# Fitting a minibinder to the loops of a HIRAN domain

A site built largely from loops poses a mixed chemical problem. Its exposed backbone groups need hydrogen-bond partners when water is displaced, while its nonpolar side chains need close-fitting cover. Here, a 63-residue helical minibinder faced such a site on a HIRAN domain-containing protein.

Target sequence: MDSQYWVVGAMFGGHEDQLATFLRRGYWYCWDPKENKEIPQAAQNLFPKMKAGDRIAVKKMLGTGSRNIAIRAIGVITEVELNEWRVYVRWLVDDLQREVPIKGCMGSIHGPFEPSDWRDSVFSI

Starting binder sequence: SFVADLRRIVADAPEEIREAVRAYVETGTFTEAYDLMLERGEDELIDRLSELIMRYERENGQI

Co-folded model of the target and the binder:
């Protein structure tokens, strides 16, 4: 059973920072089930691949054209609620501003990432 | 559509880049295409594709 590694956003709509709520309530969701009309099918196809035991890291965009993102939190997925596009998370680290190369992570969900120095730089605790 | 917009942006790009974008459509993760375009100095393509991805996910998703 290989754990998968995911990088996700927490700035809903690009402007509503939801990380504090996620940390307090122990979950993450990728989009509102009532409001997913514009989400690309490719991104929607990624969510069902998430499973219990996987690692999740929350990024923050650092501005237009930035080559880096900041990692804000890291957790372990404990349960998936597919009907709500939601995972439950045991958050392990919640006060990071670890800058790493962006690696194409400008959307909602990215992964699963294979082993690499970059993946280690994101997920090291 | 998102896929049609993607393909339009890379229509005149080298085949290797078009293949990487096609793989992104299938896998959902932009990293390999991004890294290829960065390696090849395709900054304009990176900018246009990044804007497209963020535009389609921004309204109702987590960025």
């Amino acid at each position: 059973m290989d754990s998968q590694y995911w990088v996700v956003g927490a700035m809903f709509g690009g402007h509503e920072d939801q990380l504090a709520t996620f940390l307090r309530r122990g979950y993450w969701y990728c989009w509102d089930p009532k409001e997913n009309k514009e989400i690309p099918q490719a991104a929607q196809n990624l969510f069902p691949k998430m499973k219990a035991g996987d690692r999740i890291a929350v990024k923050k965009m650092l501005g237009t054209g930035s080559r880096n993102i900041a990692i804000r939190a890291i957790g372990v997925i404990t349960e998936v609620e597919l009907n709500e596009w939601r995972v439950y998370v045991r958050w392990l680290v919640d006060d990071l501003q670890r800058e790493v190369p962006i690696k194409g992570c400008m959307g909602s969900i990215h992964g699963p990432f294979e082993p690499s120095d970059w993946r280690d730089s994101v997920f090291s605790i | 559509s998102f896929v049609a917009d993607l393909r339009r942006i890379v229509a005149d790009a080298p085949e290797e880049i078009r293949e990487a974008v096609r793989a992104y459509v299938e896998t959902g993760t932009f990293t390999e295409a991004y890294d290829l375009m960065l390696e090849r100095g395709e900054d304009e393509l990176i900018d246009r594709l990044s804007e497209l991805i963020m535009r389609y996910e921004r309204e109702n998703g987590q960025i």

All structures below, and all gains, losses and ties in affinity, were computed rather than measured. Each mutant carried one mutation in the binder and was compared with the baseline, the best design up to that point.

## 1. D35->Q

When D35->Q was introduced into helix 3, the predicted complex was about as tight as before. The aspartate had formed a salt bridge with target K103, whereas the neutral glutamine simply rested against that lysine. Binder S50 also lost its contact with target M106. The charge at position 35 therefore seemed dispensable, at least with a polar replacement. The baseline kept D35.

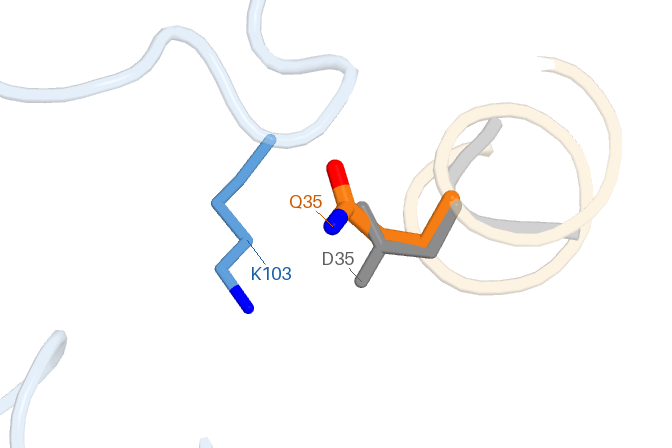
D35->Q beside target K103, with the old side chain in gray, the new one in orange and the target in blue. In every panel, a dashed line is a polar contact in that particular model; the text counts only contacts that most of the models share.

## 2. S50->N

Introduced into helix 4, S50->N gave a predicted affinity that was severely compromised. Serine had sat against target M106, but with asparagine the binder could not be placed reliably on the target. A larger polar group may have been hard to accommodate beside the nonpolar methionine. Serine stayed.

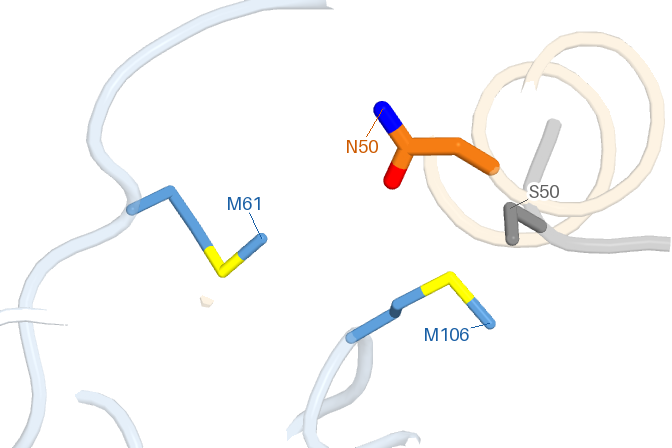
S50->N with target M61 and M106.

## 3. F30->Y

Here is what F30->Y, in helix 3, did to the binder: it left predicted affinity essentially unchanged. Phenylalanine had leaned on target M106, and tyrosine kept that contact while reaching target G104. Elsewhere, binder Y56 gained a hydrogen bond to target E38, and binder N60 bonded to that residue's backbone. These additions brought no clear benefit, so the mutation was not carried forward.

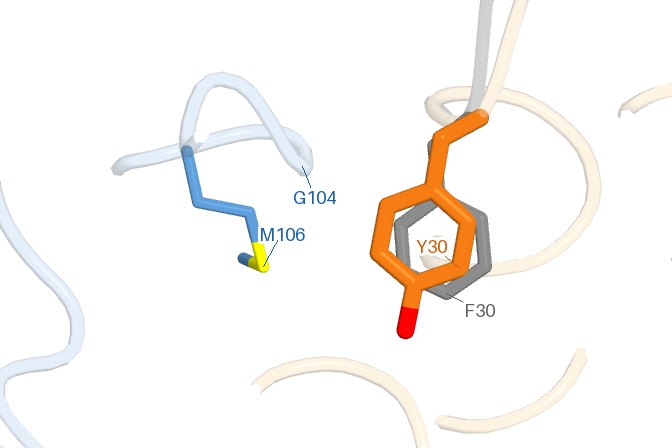
F30->Y with target G104 and M106.

## 4. R40->M

With R40->M in helix 3, the modelled interaction was undisturbed. Neither the charged arginine nor the nonpolar methionine made lasting contact with the target, which probably explained why such different chemistry mattered so little. The baseline was unchanged.

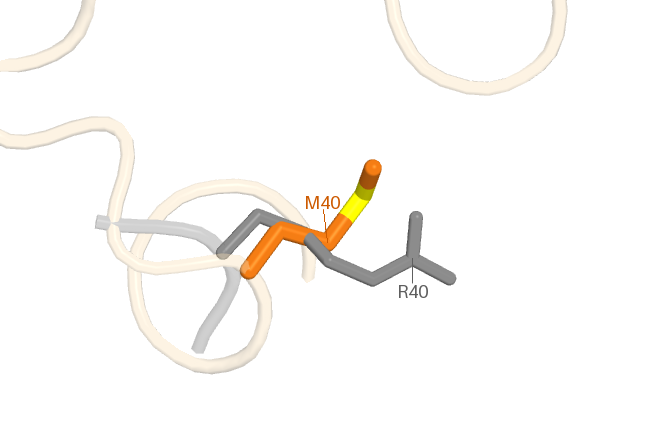
R40->M, with no target residue near enough to be drawn.

## 5. F30->E

When F30->E was introduced, the complex was predicted to be far weaker. The helix 3 phenylalanine had covered target M106, and the glutamate mutant had no dependable binding arrangement. A carboxylate is costly to remove from water, and methionine offers it no compensating charge, so the loss plausibly reflected a need for nonpolar surface here. The mutation was discarded.

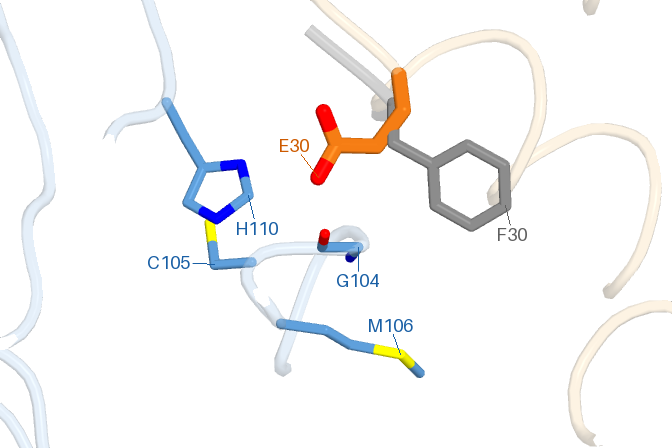
F30->E with target G104, C105, M106 and H110.

## 6. G61->F

Placed in the binder's C-terminal loop, G61->F gave a computed affinity that was compromised. The backbone hydrogen bond to target G13 survived, the new ring touched target W31, P40 and S108, and binder Q62 gained packing against target Y29. These contacts did not explain the decline. Glycine can adopt backbone angles that strain other residues, and the loop may have relied on that freedom. G61 was retained.

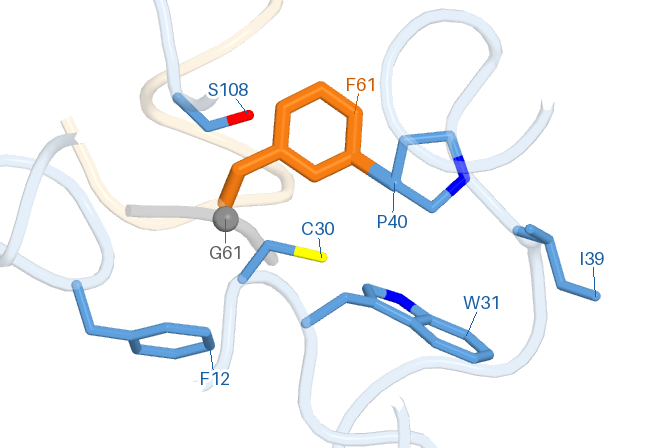
G61->F among target F12, C30, W31, I39, P40 and S108.

## 7. F2->H

The effect of F2->H, in helix 1, was to lower predicted affinity. Neither residue touched the target consistently, so the interface offered no explanation. One possibility was that the more polar histidine disturbed the binder's own packing. The baseline kept F2.

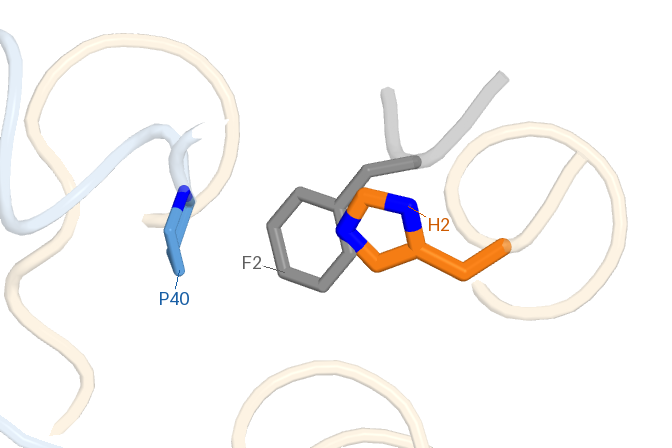
F2->H with target P40.

## 8. E57->L

Due to E57->L in helix 4, the modelled interaction was badly undermined. Glutamate had lain against target P40 and G107 while hydrogen-bonding to both the backbone and the side chain of target S108. With leucine, no trustworthy complex emerged. A hydrocarbon side chain can pack but cannot accept hydrogen bonds, which suggested that the polar links to S108 helped anchor the binder. E57 stayed.

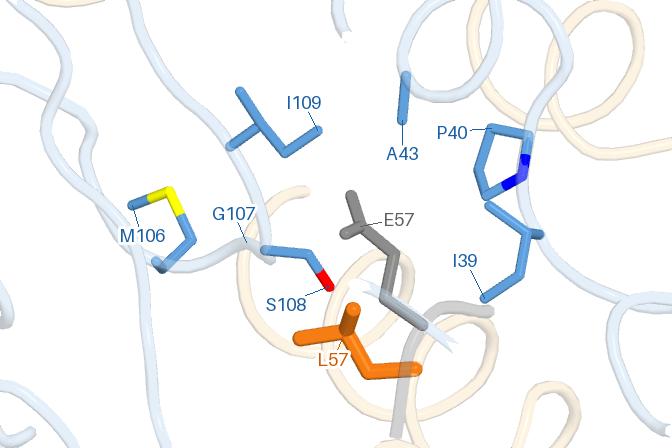
E57->L laid onto the baseline's pose, with target residues including P40, G107 and S108.

## 9. F30->W

When F30->W was introduced into helix 3, the predicted complex was much weaker. Tryptophan preserved phenylalanine's contact with target M106 and added target G104. The tolerated tyrosine had touched the same residues, so contacts alone could not account for the difference. Taken together, the mutants at position 30 suggested a space suited to an uncharged six-membered ring, with the fused rings of tryptophan too bulky. Phenylalanine remained.

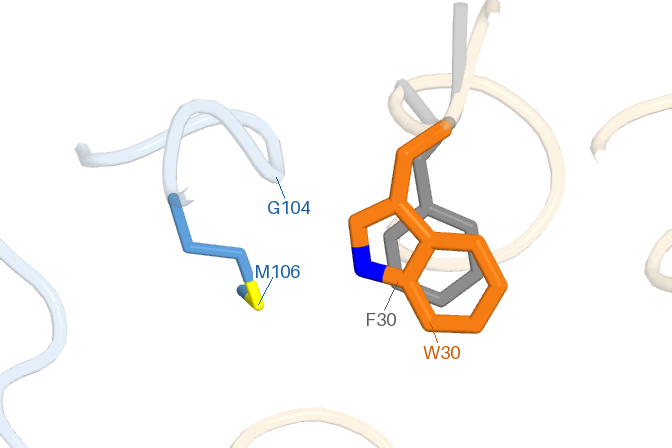
F30->W with target G104 and M106.

## 10. Q62->F

Introduced into the C-terminal loop, Q62->F gave a predicted affinity that was improved. Glutamine had nestled among target G9, A10, F12, F22 and C30, hydrogen-bonding to target Q18 and to the backbones of target M11, F12 and Y29.

Phenylalanine gave up those bonds, but it kept the packing and extended it to target M11, Q18, Y29 and S108. Its backbone remained hydrogen-bonded to S108. Filling this partly aromatic pocket apparently more than repaid the lost polar contacts. The mutant became the baseline.

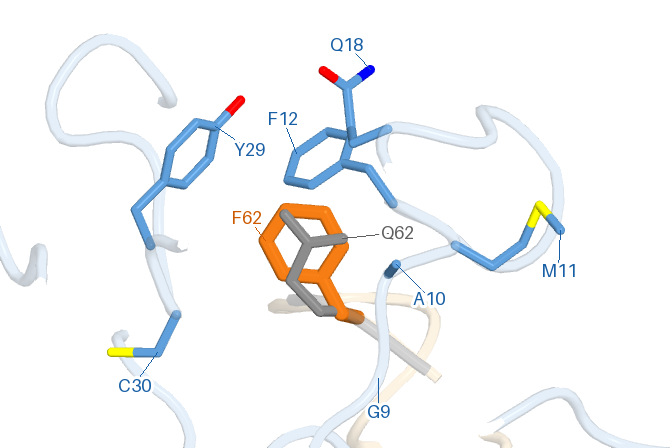
Q62->F among target G9, A10, M11, F12, Q18, Y29 and C30.

## 11. I63->V

Here is what I63->V did at the binder's C terminus: it kept computed affinity about the same. Valine retained the backbone hydrogen bond with target M11 but lost isoleucine's packing against target G14 and G107, along with the bond from its backbone to target K59. Binder D35 gained packing against target K103. The extra reach of isoleucine seemed to matter little, but with no advantage to valine, I63 stayed.

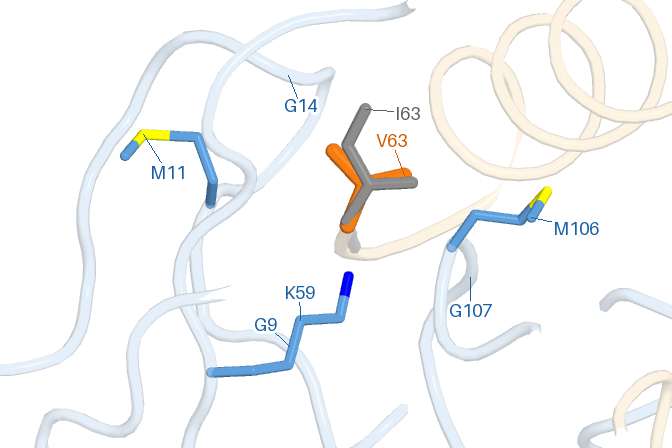
I63->V with target G9, M11, G14, K59, M106 and G107.

## 12. T29->A

Due to T29->A, in the loop before helix 3, the predicted interaction was undermined. Threonine had hydrogen-bonded to the backbone of target G111, whereas alanine, which has no hydroxyl, made no persistent target contact. Binder F30 gained contact with target G104, apparently too little to compensate. The baseline kept T29.

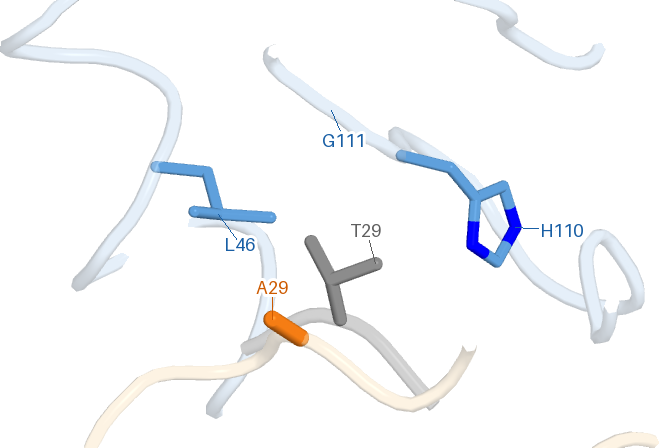
T29->A with target L46, H110 and G111.

## 13. R58->N

When R58->N was introduced into helix 4, the modelled complex was weaker. The long arginine had stretched along target G13 and G14, while asparagine reached only G13. Binder F62 also lost contact with target G9, and the backbone of binder V25 lost its hydrogen bond to target N45, although binder D35 gained packing against target K103. Arginine's length may have helped seat the binder against this glycine-rich loop. R58 was retained.

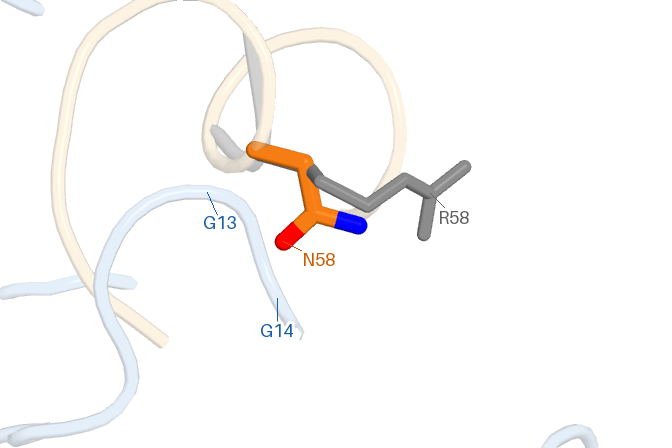
R58->N with target G13 and G14.

## 14. Y34->L

Introduced into helix 3, Y34->L gave an expected affinity that was sharply reduced. Tyrosine had spread across target I102, K103, G104 and M106, and the leucine mutant found no well-defined position on the target. Although hydrophobic, leucine is shorter and branched, and it probably could not replace the broad, flat face of the ring. The mutation was dropped.

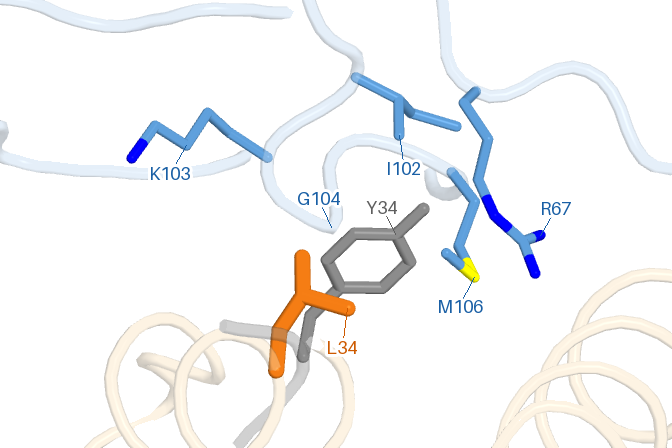
Y34->L laid onto the baseline's pose, with target R67, I102, K103, G104 and M106.

## 15. F62->N

The effect of F62->N, in the C-terminal loop, was to raise predicted affinity. Of phenylalanine's extensive packing, asparagine kept only that against target A10, M11 and F12. However, it restored hydrogen bonds to the backbones of target F12 and Y29, while its own backbone kept the bond to target S108 and gained a bond to the backbone of target C30.

Elsewhere, binder F2, F30 and E59 gained contact with target P40, G104 and E38, respectively. Binder V25 and Y56 lost their hydrogen bonds to target N45 and Q41, and binder E57 no longer touched target G107.

Since both phenylalanine and asparagine outdid glutamine, neither size nor polarity alone explained this position. The pocket seemed to reward either broad packing or a well-placed amide, and asparagine, one methylene shorter than glutamine, may have let the backbones pair more closely. This mutant became the baseline.

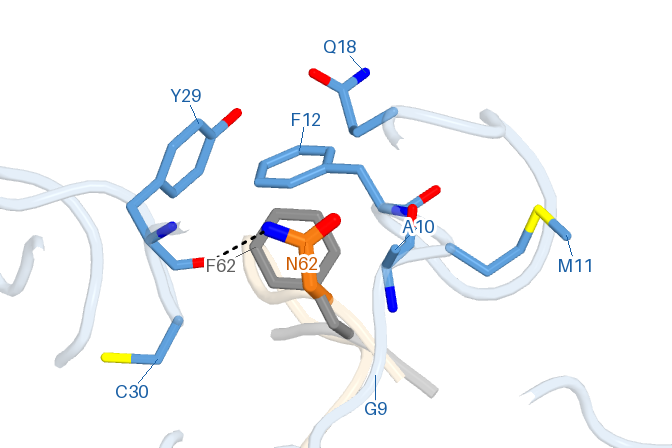
F62->N among target G9, A10, M11, F12, Q18, Y29 and C30.

## 16. D35->F

Due to D35->F in helix 3, the computed interaction was severely undermined. Aspartate had paired with target K103, and no reliable bound structure was obtained with phenylalanine. Glutamine had removed the same charge without penalty on an earlier baseline, so the ring's bulk or hydrophobicity was a likelier cause than the missing salt bridge. D35 stayed.

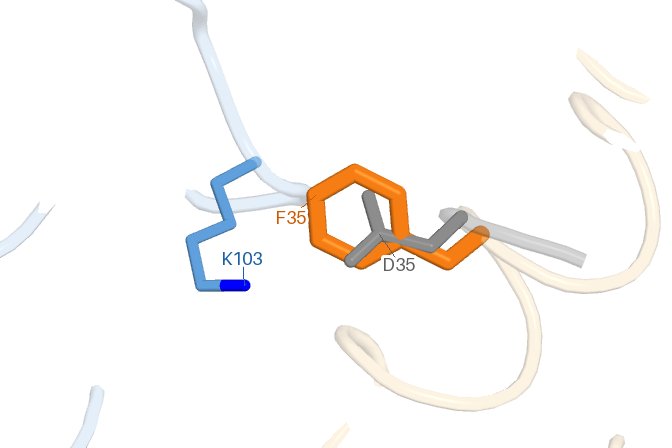
D35->F beside target K103.

## The resulting binder

The best design was mutant 15, which differed from the start only by Q62->N, reached by way of phenylalanine. It was predicted to bind far better than the starting design, and its interface was modelled with confidence.

Final binder sequence: SFVADLRRIVADAPEEIREAVRAYVETGTFTEAYDLMLERGEDELIDRLSELIMRYERENGNI

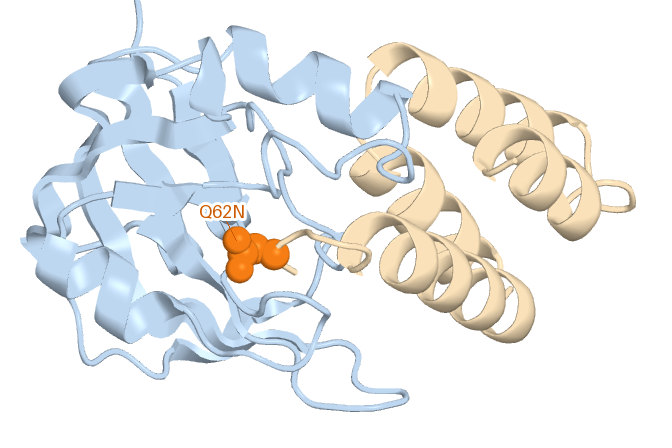
The whole final complex, with the target in pale blue, the binder in pale orange and the side chain changed by Q62->N as orange spheres.

## What this target wanted from a binder

The predictions favored a close-fitting, largely nonpolar cover for target M106 and its loop, supplied by binder F30, Y34, S50, I53 and M54, of which the last two were never varied. Position 30 accepted phenylalanine or tyrosine but not glutamate or tryptophan. Position 34 strongly preferred its aromatic ring to leucine, and position 50 its small serine to asparagine.

Around that patch, they favored polar groups able to meet the target's backbone: glutamate at binder position 57 for target S108, and asparagine at 62 for target F12, Y29 and C30. Position 62 was the only source of predicted gains, with phenylalanine the runner-up. Threonine was preferred to alanine at 29, although its bond to target G111 was not a steady feature of the final complex. Glycine at 61 and the long arginine at 58 were also worth keeping, as was phenylalanine at 2, for less clear reasons.

Binder position 35 tolerated a charged or neutral polar residue beside target K103, and conservative trimming at 63 or methionine at 40 made little difference. The changes to avoid, by these predictions, were negative charge or excess bulk beside target M106, a phenyl ring at binder position 35 or 61, and a hydrocarbon in place of binder E57.